# Designing a minibinder against a HEPN domain-containing protein

The surface in question is mostly helical: a greasy stripe edged with positive charge, with loops on either side. It belongs to a HEPN domain-containing protein from a Cyclobacteriaceae bacterium, and the binder covering it is an 85-residue minibinder.

Target sequence: MDNLALEKLINEANLLLIRAENELEKPQKEMVSFAACQTSKLSIFKFLKAYLAKNKVKITDSDSLMHLYDKCKKYNGSFIDIQIQKMGCVSDTHCDMEEYCMEPKYVAECVNRAKDIRRLLYQS

Starting design: MKKTPEEKAELLAKELRKNSPYAKDAKAKPVSEDTVKVTANGLTVTLYGDGSGNDREHKKTLTDEEKAELLENIIYHAARIKKAN

A model of the two together, with the target as the first chain:
């Protein structure tokens, strides 16, 4: 991935994170929690890909979110503390995702994890 | 003039087919005044008026990232159309 493509990917991830943050700042009656959850998940995908690309770690188009996270953990142990596997929205089990995405506090945890990944990206 | 739920659903499907890389076969139907159901690329998404929603994957045709992008596109365009009404 060249530097222009990497910069574009980071910009896309940042825009998605801003959208998710703005959704969570709305009054609860106006909030679309499902939107914030799915938007933050996509932001996390893009930030993890950007981190691996910046550090020249090979990625494939079929890599799952957990596969990308595992690669990041192997490259940099600081990713262990982010604990993406505890997010319901990235679980391989489907039954928890709808319930997880309805609770604003759990969705806020997804947004915070995206911010933590961004912090590691900028430090690298 | 406010659009009917049917008109909003038709606009949503049209916008998705035009603008989303994974939604060329997008269809949308109102379920109620505030609830819309969208199908695209083996995925069914229901968006409720209270801000909740769900998705069901009938066929595994997309990678996890592609599915996440399709979901985000559906939600984004649905929110835009709701706001414009």
């Amino acid at each position: 991935m060249d530097n222009l493509a990497l910069e574009k990917l980071i910009n896309e991830a940042n825009l998605l994170l801003i959208r998710a943050e703005n959704e969570l700042e709305k009054p609860q009656k106006e909030m679309v929690s499902f939107a914030a959850c799915q938007t933050s998940k996509l932001s996390i995908f893009k930030f993890l890909k950007a981190y691996l690309a910046k550090n020249k770690v090979k990625i494939t188009d079929s890599d799952s979110l957990m596969h990308l996270y595992d690669k990041c953990k192997k490259y940099n142990g600081s990713f262990i503390d982010i604990q993406i596997q505890k997010m319901g929205c990235v679980s391989d089990t489907h039954c928890d995702m709808e319930e997880y995405c309805m609770e604003p506090k759990y969705v806020a945890e997804c947004v915070n994890r995206a911010k933590d990944i961004r912090r590691l990206l900028y430090q690298s | 003039m406010k659009k009917t739920p049917e008109e909003k659903a038709e606009l949503l499907a049209k916008e998705l087919r035009k603008n989303s890389p994974y939604a060329k076969d997008a269809k949308a139907k109102p379920v109620s005044e505030d609830t819309v159901k969208v199908t695209a690329n083996g995925l069914t998404v229901t968006l409720y008026g209270d801000g909740s929603g769900n998705d069901r994957e009938h066929k595994k045709t997309l990678t996890d990232e592609e599915k996440a992008e399709l979901l985000e596109n559906i939600i984004y365009h649905a929110a835009r159309i709701k706001k414009a009404n």

The target's Phe34, Gln38, Leu42, Phe45 and Lys49 are spaced three or four residues apart, as on one face of a helix. Arg19, also helical, adds another positive charge, and loops contribute Ser64, Glu98 and Met102.

The starting binder met this surface with two elements. Its fourth strand ran alongside the target, with the backbone of Gly51 hydrogen-bonded to the backbones of the target's Ser33 and Phe34. Its second helix, from Asp64 to Tyr76, lay over the stripe, where Ile75 covered Phe34 and Glu65 formed a salt bridge with Lys49.

The structures and binding effects below are computed; however plausible, they are predictions, not measurements. Each trial was compared with the reference, the best design so far.

## Trial 1: Asp55→Ala with Glu72→Val

Two mutations were made together in the starting design. On strand 4, binder Asp55 sat loosely near the target's Phe34, Gln38 and Glu98. On helix 2, Glu72 lay against Leu16, Thr39 and Leu42 and formed a salt bridge with Arg19.

The way I see it, this pair is a large predicted gain for binding, and it became the new reference. Val72 now rested on the target's Gln38 and Leu42, while Ala55 stayed loosely near Phe34. Elsewhere, binder Glu69 gained a salt bridge with Lys46, and Leu71 reached Phe34. A greasy side chain probably suits the spot beside Leu42 better than a charged one, but the trial cannot divide the credit between the two mutations.

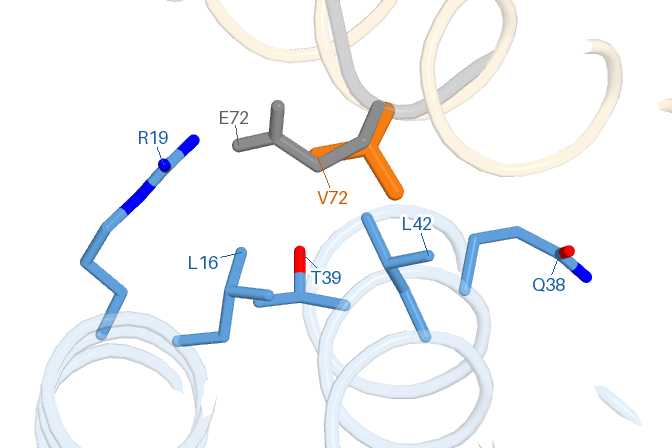
Close-up of Glu72→Val, with the old side chain in gray, the new one in orange and the target's Leu16, Arg19, Gln38, Thr39 and Leu42 in blue. Here and below, any dashes link polar atoms that lie close in one sampled model; the text follows the consensus of the predictions, so the two can differ.

## Trial 2: Ser52→Gly

Binder Ser52, on strand 4, rested against the target's Met102. The mutation removed its side chain.

The Ser52→Gly variant is expected to bind the target about as well as the reference, which stayed in place. Gly52 kept only loose contact with Phe34 and Met102. The small serine side chain was probably contributing little at this edge of the interface.

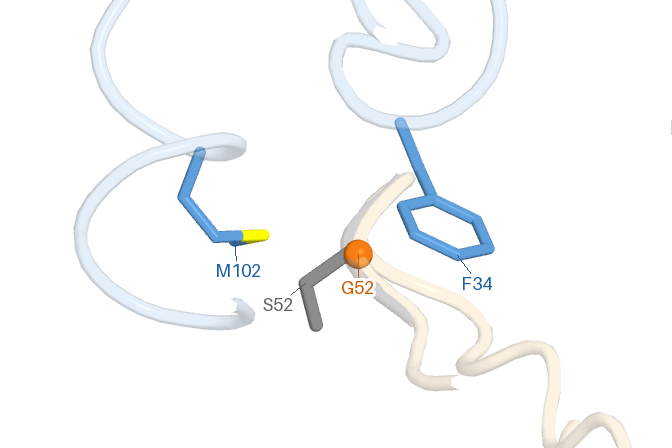
Close-up of Ser52→Gly beside the target's Phe34 and Met102.

## Trial 3: Asp64→Leu

Asp64 sits at the start of the binder's helix 2. It touched the target's Phe45 and Ser64, though it also lay close to Asp92, which has the same negative charge. Leucine took away the charge and added greasy bulk.

If Asp64→Leu is tested, it should come out far behind the reference, according to the prediction. The reference was kept. Leu64 lost its contact with Phe45 and sat loosely near the target's Asp63, Ser64 and Asp92, while binder Gly51 lost its backbone hydrogen bonds to Ser33 and Phe34. A likely reason is that a greasy side chain gains little among such polar neighbours.

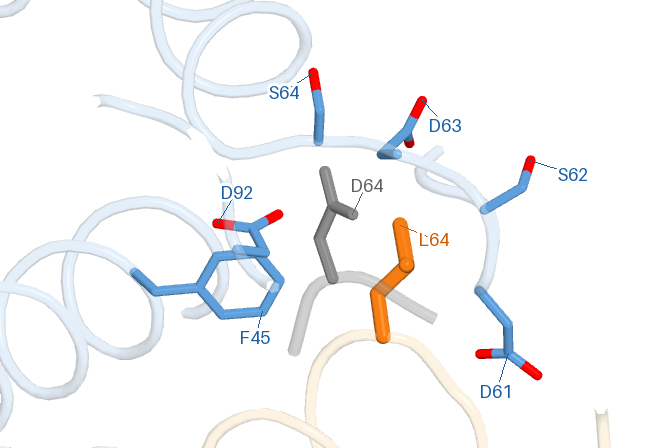
Close-up of Asp64→Leu, with the target's Phe45, Asp61, Ser62, Asp63, Ser64 and Asp92.

## Trial 4: Asn54→Tyr

Binder Asn54, on strand 4, touched the target's Glu98. Tyrosine put a large aromatic ring in its place.

The way I see it, Asn54→Tyr is a large predicted loss for binding, so the reference did not change. Tyr54 still touched Glu98, but contacts elsewhere suffered: Gly51 lost its backbone hydrogen bond with Ser33, Glu69 its salt bridge with Lys46, and Leu71 its contact with Phe34. The ring may simply have been too big for this position.

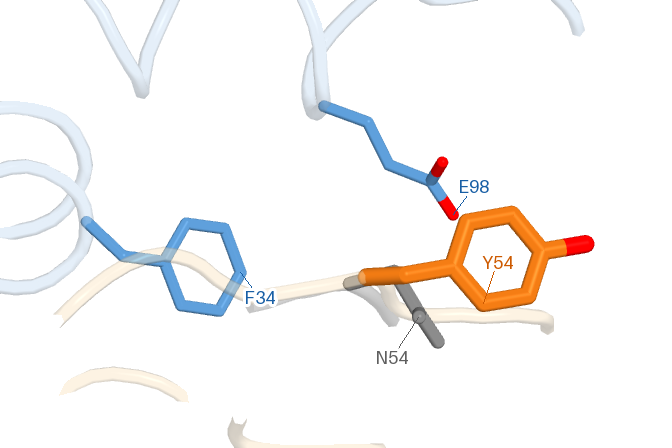
Close-up of Asn54→Tyr, with the target's Phe34 and Glu98.

## Trial 5: Asp64→Asn with Glu69→Asp

Both mutations were on the binder's helix 2. Asp64 touched the target's Phe45 and Ser64 and lay near Asp92, while Glu69 held a salt bridge with Lys46. The first mutation removed a charge; the second kept the charge on a shorter side chain.

The double variant is predicted to bind the target far less tightly than the reference, which was retained. Asn64 lost Phe45 and stayed only loosely near Ser64 and Asp92. Asp69 no longer made the salt bridge, and binder Glu65 lost its contact with Lys49. The shorter Asp69 probably reached Lys46 less well, but the trial does not show how much each mutation cost.

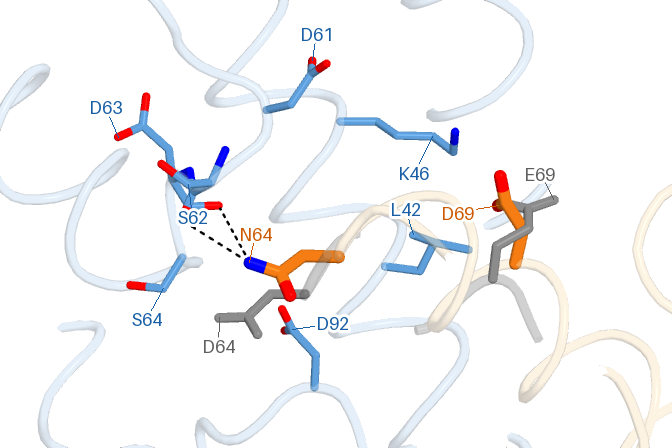
Close-up of Asp64→Asn and Glu69→Asp, with the target's Leu42, Lys46, Asp61, Ser62, Asp63, Ser64 and Asp92.

## Trial 6: Glu69→Asp

Here the second of those mutations was made alone. In the reference, binder Glu69 formed its salt bridge with the target's Lys46.

If Glu69→Asp is tested, it should come out behind the reference, by a plain but not large predicted margin. The reference stayed. Asp69 lost the salt bridge and kept only a loose contact with Leu42, while Leu71 let go of Phe34 and Gln38. The shorter acid probably falls short of the lysine.

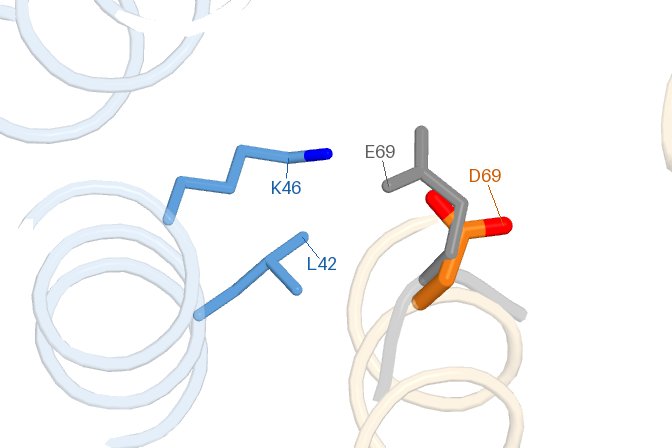
Close-up of Glu69→Asp, with the target's Leu42 and Lys46.

## Trial 7: Ser52→Ala with Asp64→Gly

This trial paired a strand 4 mutation with one on helix 2. Binder Ser52 touched the target's Met102; Asp64 touched Phe45 and Ser64, close to Asp92.

The way I see it, this pair is a predicted loss for binding, and the reference was kept. Ala52 held on to Met102, but Gly64 was only loosely near Phe45 and Asp92. Binder Lys67 gained a hydrogen bond to the backbone of Asp92, while Glu69 lost its salt bridge with Lys46. Glycine has no side chain to offer Phe45, which may explain the loss, although the two mutations were not separated.

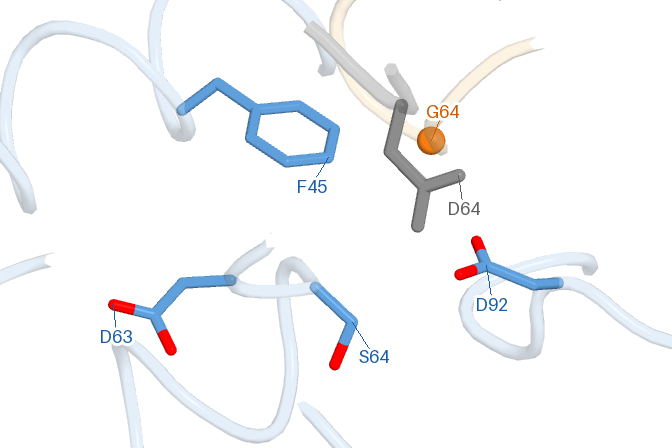
Close-up of Asp64→Gly, with the target's Phe45, Ser64, Asp63 and Asp92.

## Trial 8: Val72→Gln

Val72, introduced in trial 1, lay on the binder's helix 2 against the target's Gln38 and Leu42. Glutamine is longer and polar.

The Val72→Gln variant is expected to bind the target far less tightly than the reference, which remained unchanged. Gln72 touched Leu16, Thr39 and Leu42, so contact was not lacking. The likelier problem is polarity: an uncharged polar group set beside two leucines.

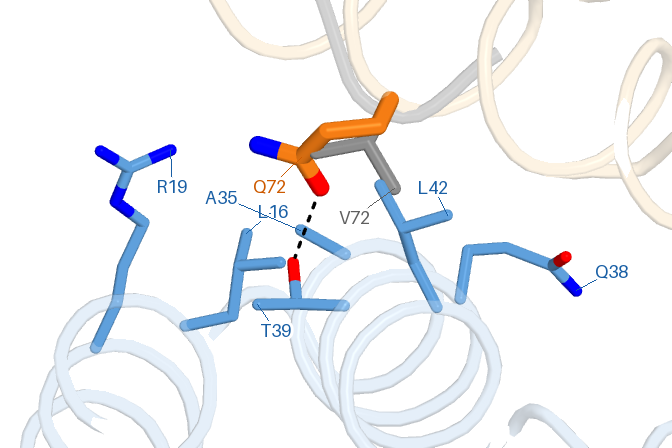
Close-up of Val72→Gln, with the target's Leu16, Arg19, Ala35, Gln38, Thr39 and Leu42.

## Trial 9: Gly53→Tyr

Binder Gly53, on strand 4, sat loosely near the target's Phe34, Met97 and Glu98. Tyrosine gave this bare position a large aromatic side chain.

If Gly53→Tyr is tested, it should come out far behind the reference, on the computed ranking. The reference was kept. The model could not place the new side chain reliably, so its contacts explain nothing directly. A lack of room for the ring is one plausible reading.

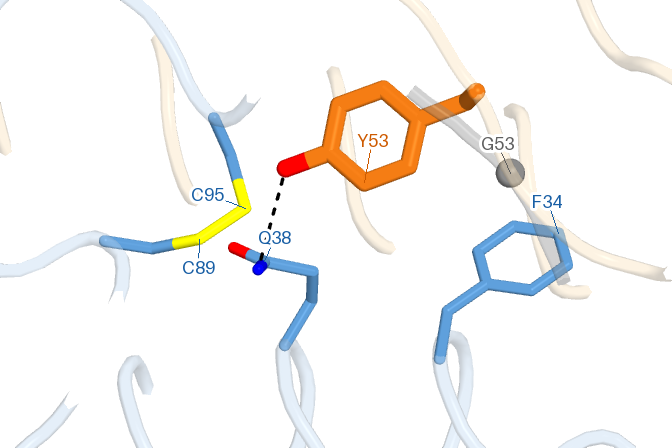
Close-up of Gly53→Tyr, with the target's Phe34, Gln38, Cys89 and Cys95.

## Trial 10: Ala68→Leu

Binder Ala68, on helix 2, faced the stripe but made only loose contact with the target's Leu42. Leucine extended the greasy side chain.

The way I see it, Ala68→Leu is a predicted gain for binding, and it was carried forward as the new reference. Leu68 reached Gln38, Lys41 and Leu42. Binder Tyr76 also gained contact with Ala35 and Thr39, and Asp64 no longer lay close to Asp92. The larger greasy side chain probably covers the surface around Leu42 better.

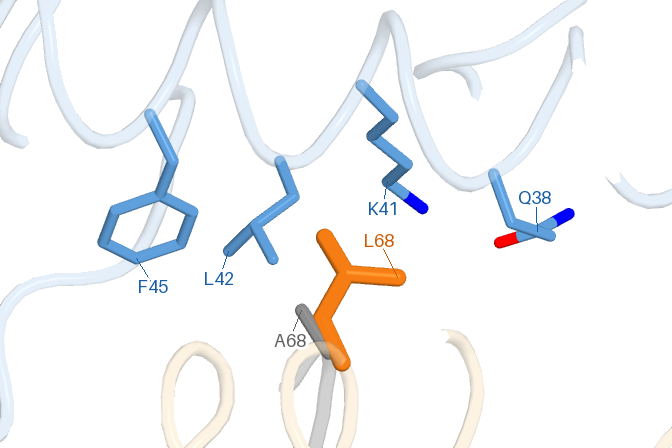
Close-up of Ala68→Leu, with the target's Gln38, Lys41, Leu42 and Phe45.

## Trial 11: Gly53→Arg

Gly53 was changed again, this time to a long, positively charged residue. In the reference it was loosely near the target's Phe34 and Glu98.

The Gly53→Arg variant is predicted to bind the target far less tightly than the reference, which stayed as it was. Arg53 lay against Phe34, but the whole binder shifted. Leu47 lost Phe34, and Gly51 lost its backbone hydrogen bonds to Ser33 and Phe34, though Leu68 gained Phe45. The side chain's bulk probably displaced the strand.

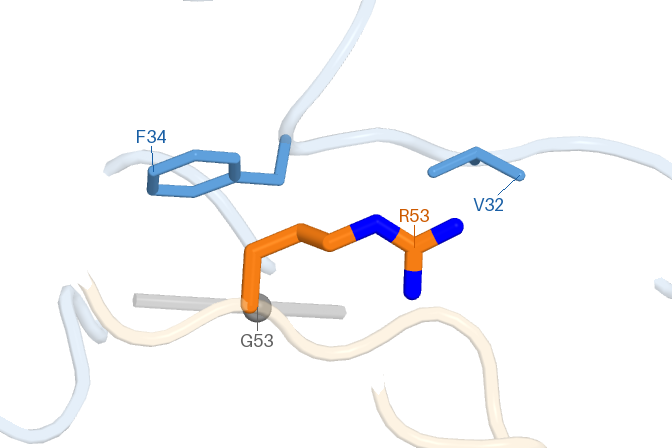
Close-up of Gly53→Arg, with the target's Val32 and Phe34.

## Trial 12: Ile75→Ala

Binder Ile75, on helix 2, covered the target's Phe34, Ala35 and Gln38. Alanine kept the greasy character but cut the size.

If Ile75→Ala is tested, it should come out ahead of the reference, the prediction says, and it became the new reference. Ala75 still touched Phe34 and Ala35. Around it, Val45 gained Phe34, Leu68 gained Phe45 and Val72 gained Thr39, while Glu65 lost Lys49, Leu68 lost Gln38 and Leu71 lost Phe34. The smaller side chain may have let its neighbours settle closer, though the exchange of contacts is mixed.

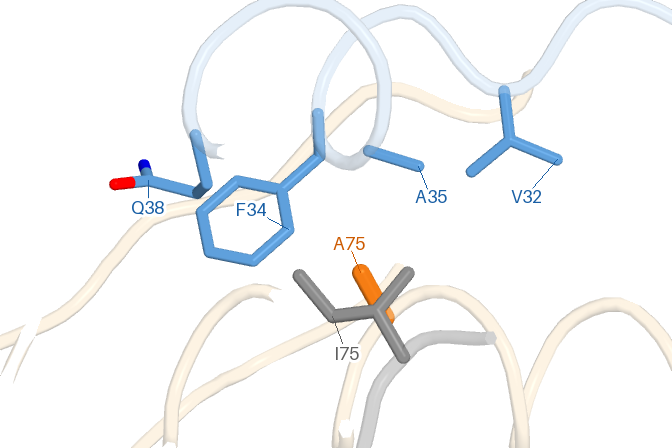
Close-up of Ile75→Ala, with the target's Val32, Phe34, Ala35 and Gln38.

## Trial 13: Tyr48→Lys with Leu71→Ile

Binder Tyr48, on strand 3, had no steady contact with the target. Leu71, on helix 2, touched Gln38.

The way I see it, this pair is a predicted non-event for binding, and the reference stood. Lys48 made no steady contact either. Ile71 touched Phe34 as well as Gln38, and binder Thr63 gained Asp61. Leucine and isoleucine are close in size and greasiness, which fits the level result.

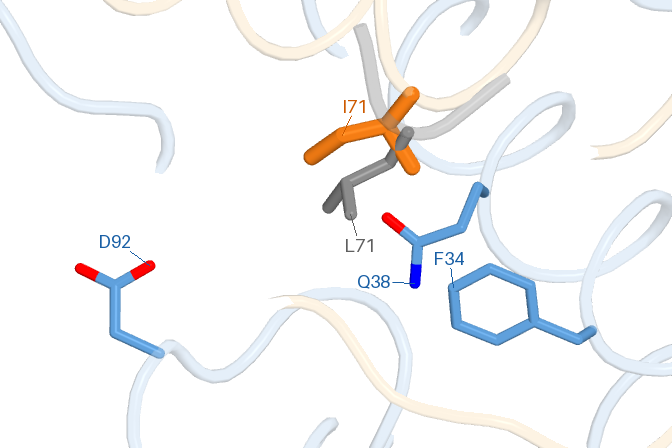
Close-up of Leu71→Ile, with the target's Phe34, Gln38 and Asp92.

## Trial 14: Glu69→Asp

The mutation from trial 6 was repeated on the newer reference, in which binder Glu69 touched the target's Leu42 and formed a salt bridge with Lys46.

This Glu69→Asp variant is expected to bind the target about as well as the reference, which was left unchanged. Asp69 again lost the salt bridge and stayed only loosely near Leu42. The contacts do not explain why that cost less here than in trial 6.

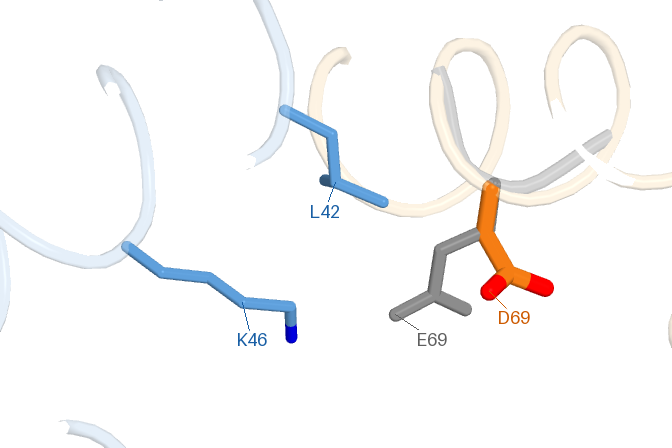
Close-up of Glu69→Asp in the later reference, with the target's Leu42 and Lys46.

## Trial 15: Gly53→Tyr

This mutation also returned on the newer reference, where binder Gly53 was loosely near the target's Phe34 and Met102.

If Gly53→Tyr is tested here, it should come out far behind the reference, by the model's reckoning. The reference was kept. This time Tyr53 was placed: it touched Phe34 and Met102 and hydrogen-bonded to Gln38. But the binder shifted, and Gly51 lost its hydrogen bonds to Ser33 and Phe34. The ring's own contacts probably did not repay the loss of that pairing.

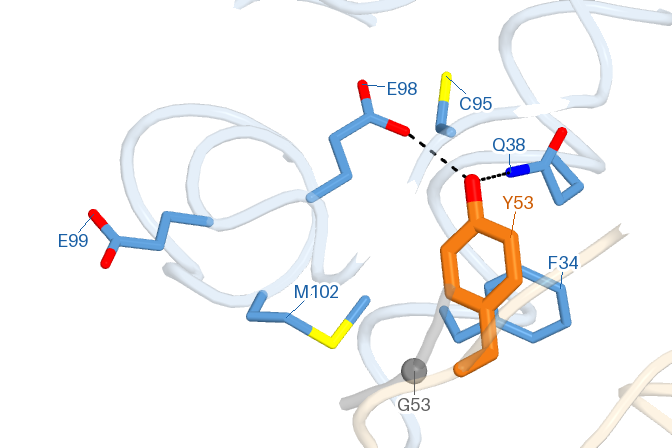
Close-up of Gly53→Tyr in the later reference, with the target's Phe34, Gln38, Cys95, Glu98, Glu99 and Met102.

## Trial 16: Val45→Ile with Ala55→Val

Binder Val45, on strand 3, and Ala55, on strand 4, both touched the target's Phe34. Each mutation added a little greasy bulk.

The way I see it, this pair is a predicted non-event for binding, so the reference held. Ile45 and Val55 both kept Phe34, and Val55 added Tyr100. Such small changes in size probably altered little around Phe34.

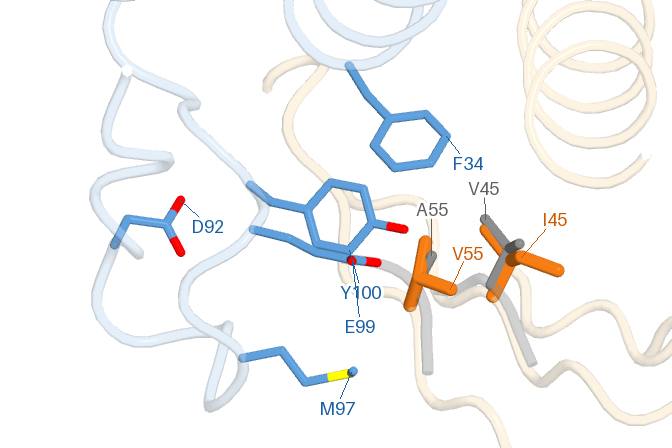
Close-up of Val45→Ile and Ala55→Val, with the target's Phe34, Asp92, Met97, Glu99 and Tyr100.

## Trial 17: Asn54→Val with Asp64→Ser

Binder Asn54, on strand 4, was loosely near the target's Phe34, Glu98 and Glu99. Asp64, on helix 2, touched Phe45 and Ser64, and its side chain hydrogen-bonded to the backbone of Leu65.

The double variant is predicted to bind the target about as well as the reference, which was not replaced. Val54 remained loosely placed, near Phe34, Asp96 and Glu98. Ser64 kept Phe45 but lost the hydrogen bond; Thr63 gained Asp61, and Tyr76 lost Arg19 and Ala35. Keeping Phe45 covered may have helped, though opposing effects of the two mutations could also have cancelled.

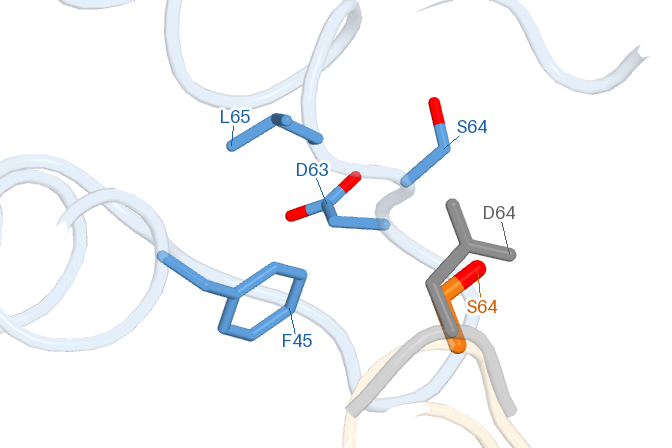
Close-up of Asp64→Ser, with the target's Phe45, Asp63, Ser64 and Leu65.

## The final design

The best design overall was the reference set in trial 12. It carries Asp55→Ala, Glu72→Val, Ala68→Leu and Ile75→Ala, and is predicted to bind far better than the starting design.

Final design: MKKTPEEKAELLAKELRKNSPYAKDAKAKPVSEDTVKVTANGLTVTLYGDGSGNAREHKKTLTDEEKLELLVNIAYHAARIKKAN

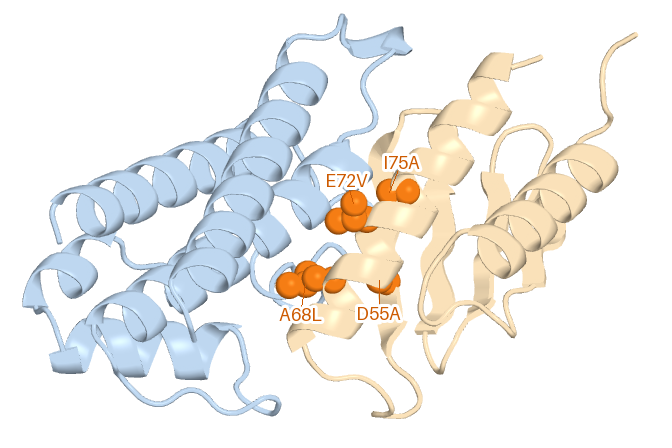
The whole final complex, with the target in pale blue, the binder in pale orange and the side chains that differ from the start as orange spheres.

## What this target wants from a binder

The predictions favor a greasy helix face over the target's Gln38, Leu42 and Phe45. At binder position 68, leucine was favored over alanine; at 72, valine was clearly favored over glutamine. Bigger is not always better: at 75, near Phe34, alanine was favored over isoleucine. Positions 45, 55 and 71 also sit on the stripe and seem to accept similar greasy residues, though those swaps were tried only in pairs.

Acids suit the helix's charged edge, where Glu65 and Glu69 face the target's Lys46 and Lys49. Glutamate is the safer choice at 69, since aspartate cost binding in one reference and made no difference in a later one. At 64, the predictions favor a small polar residue that still touches Phe45. Aspartate does this and serine may, while leucine was strongly disfavored.

On strand 4, the backbone of Gly51 pairs with Ser33 and Phe34, and the variants that lost any of this pairing were all predicted to be far worse. Keep glycine at 53, where both tyrosine and arginine failed badly in the predictions, and avoid tyrosine at 54. Position 52 matters less, as its serine could become glycine at no clear predicted cost.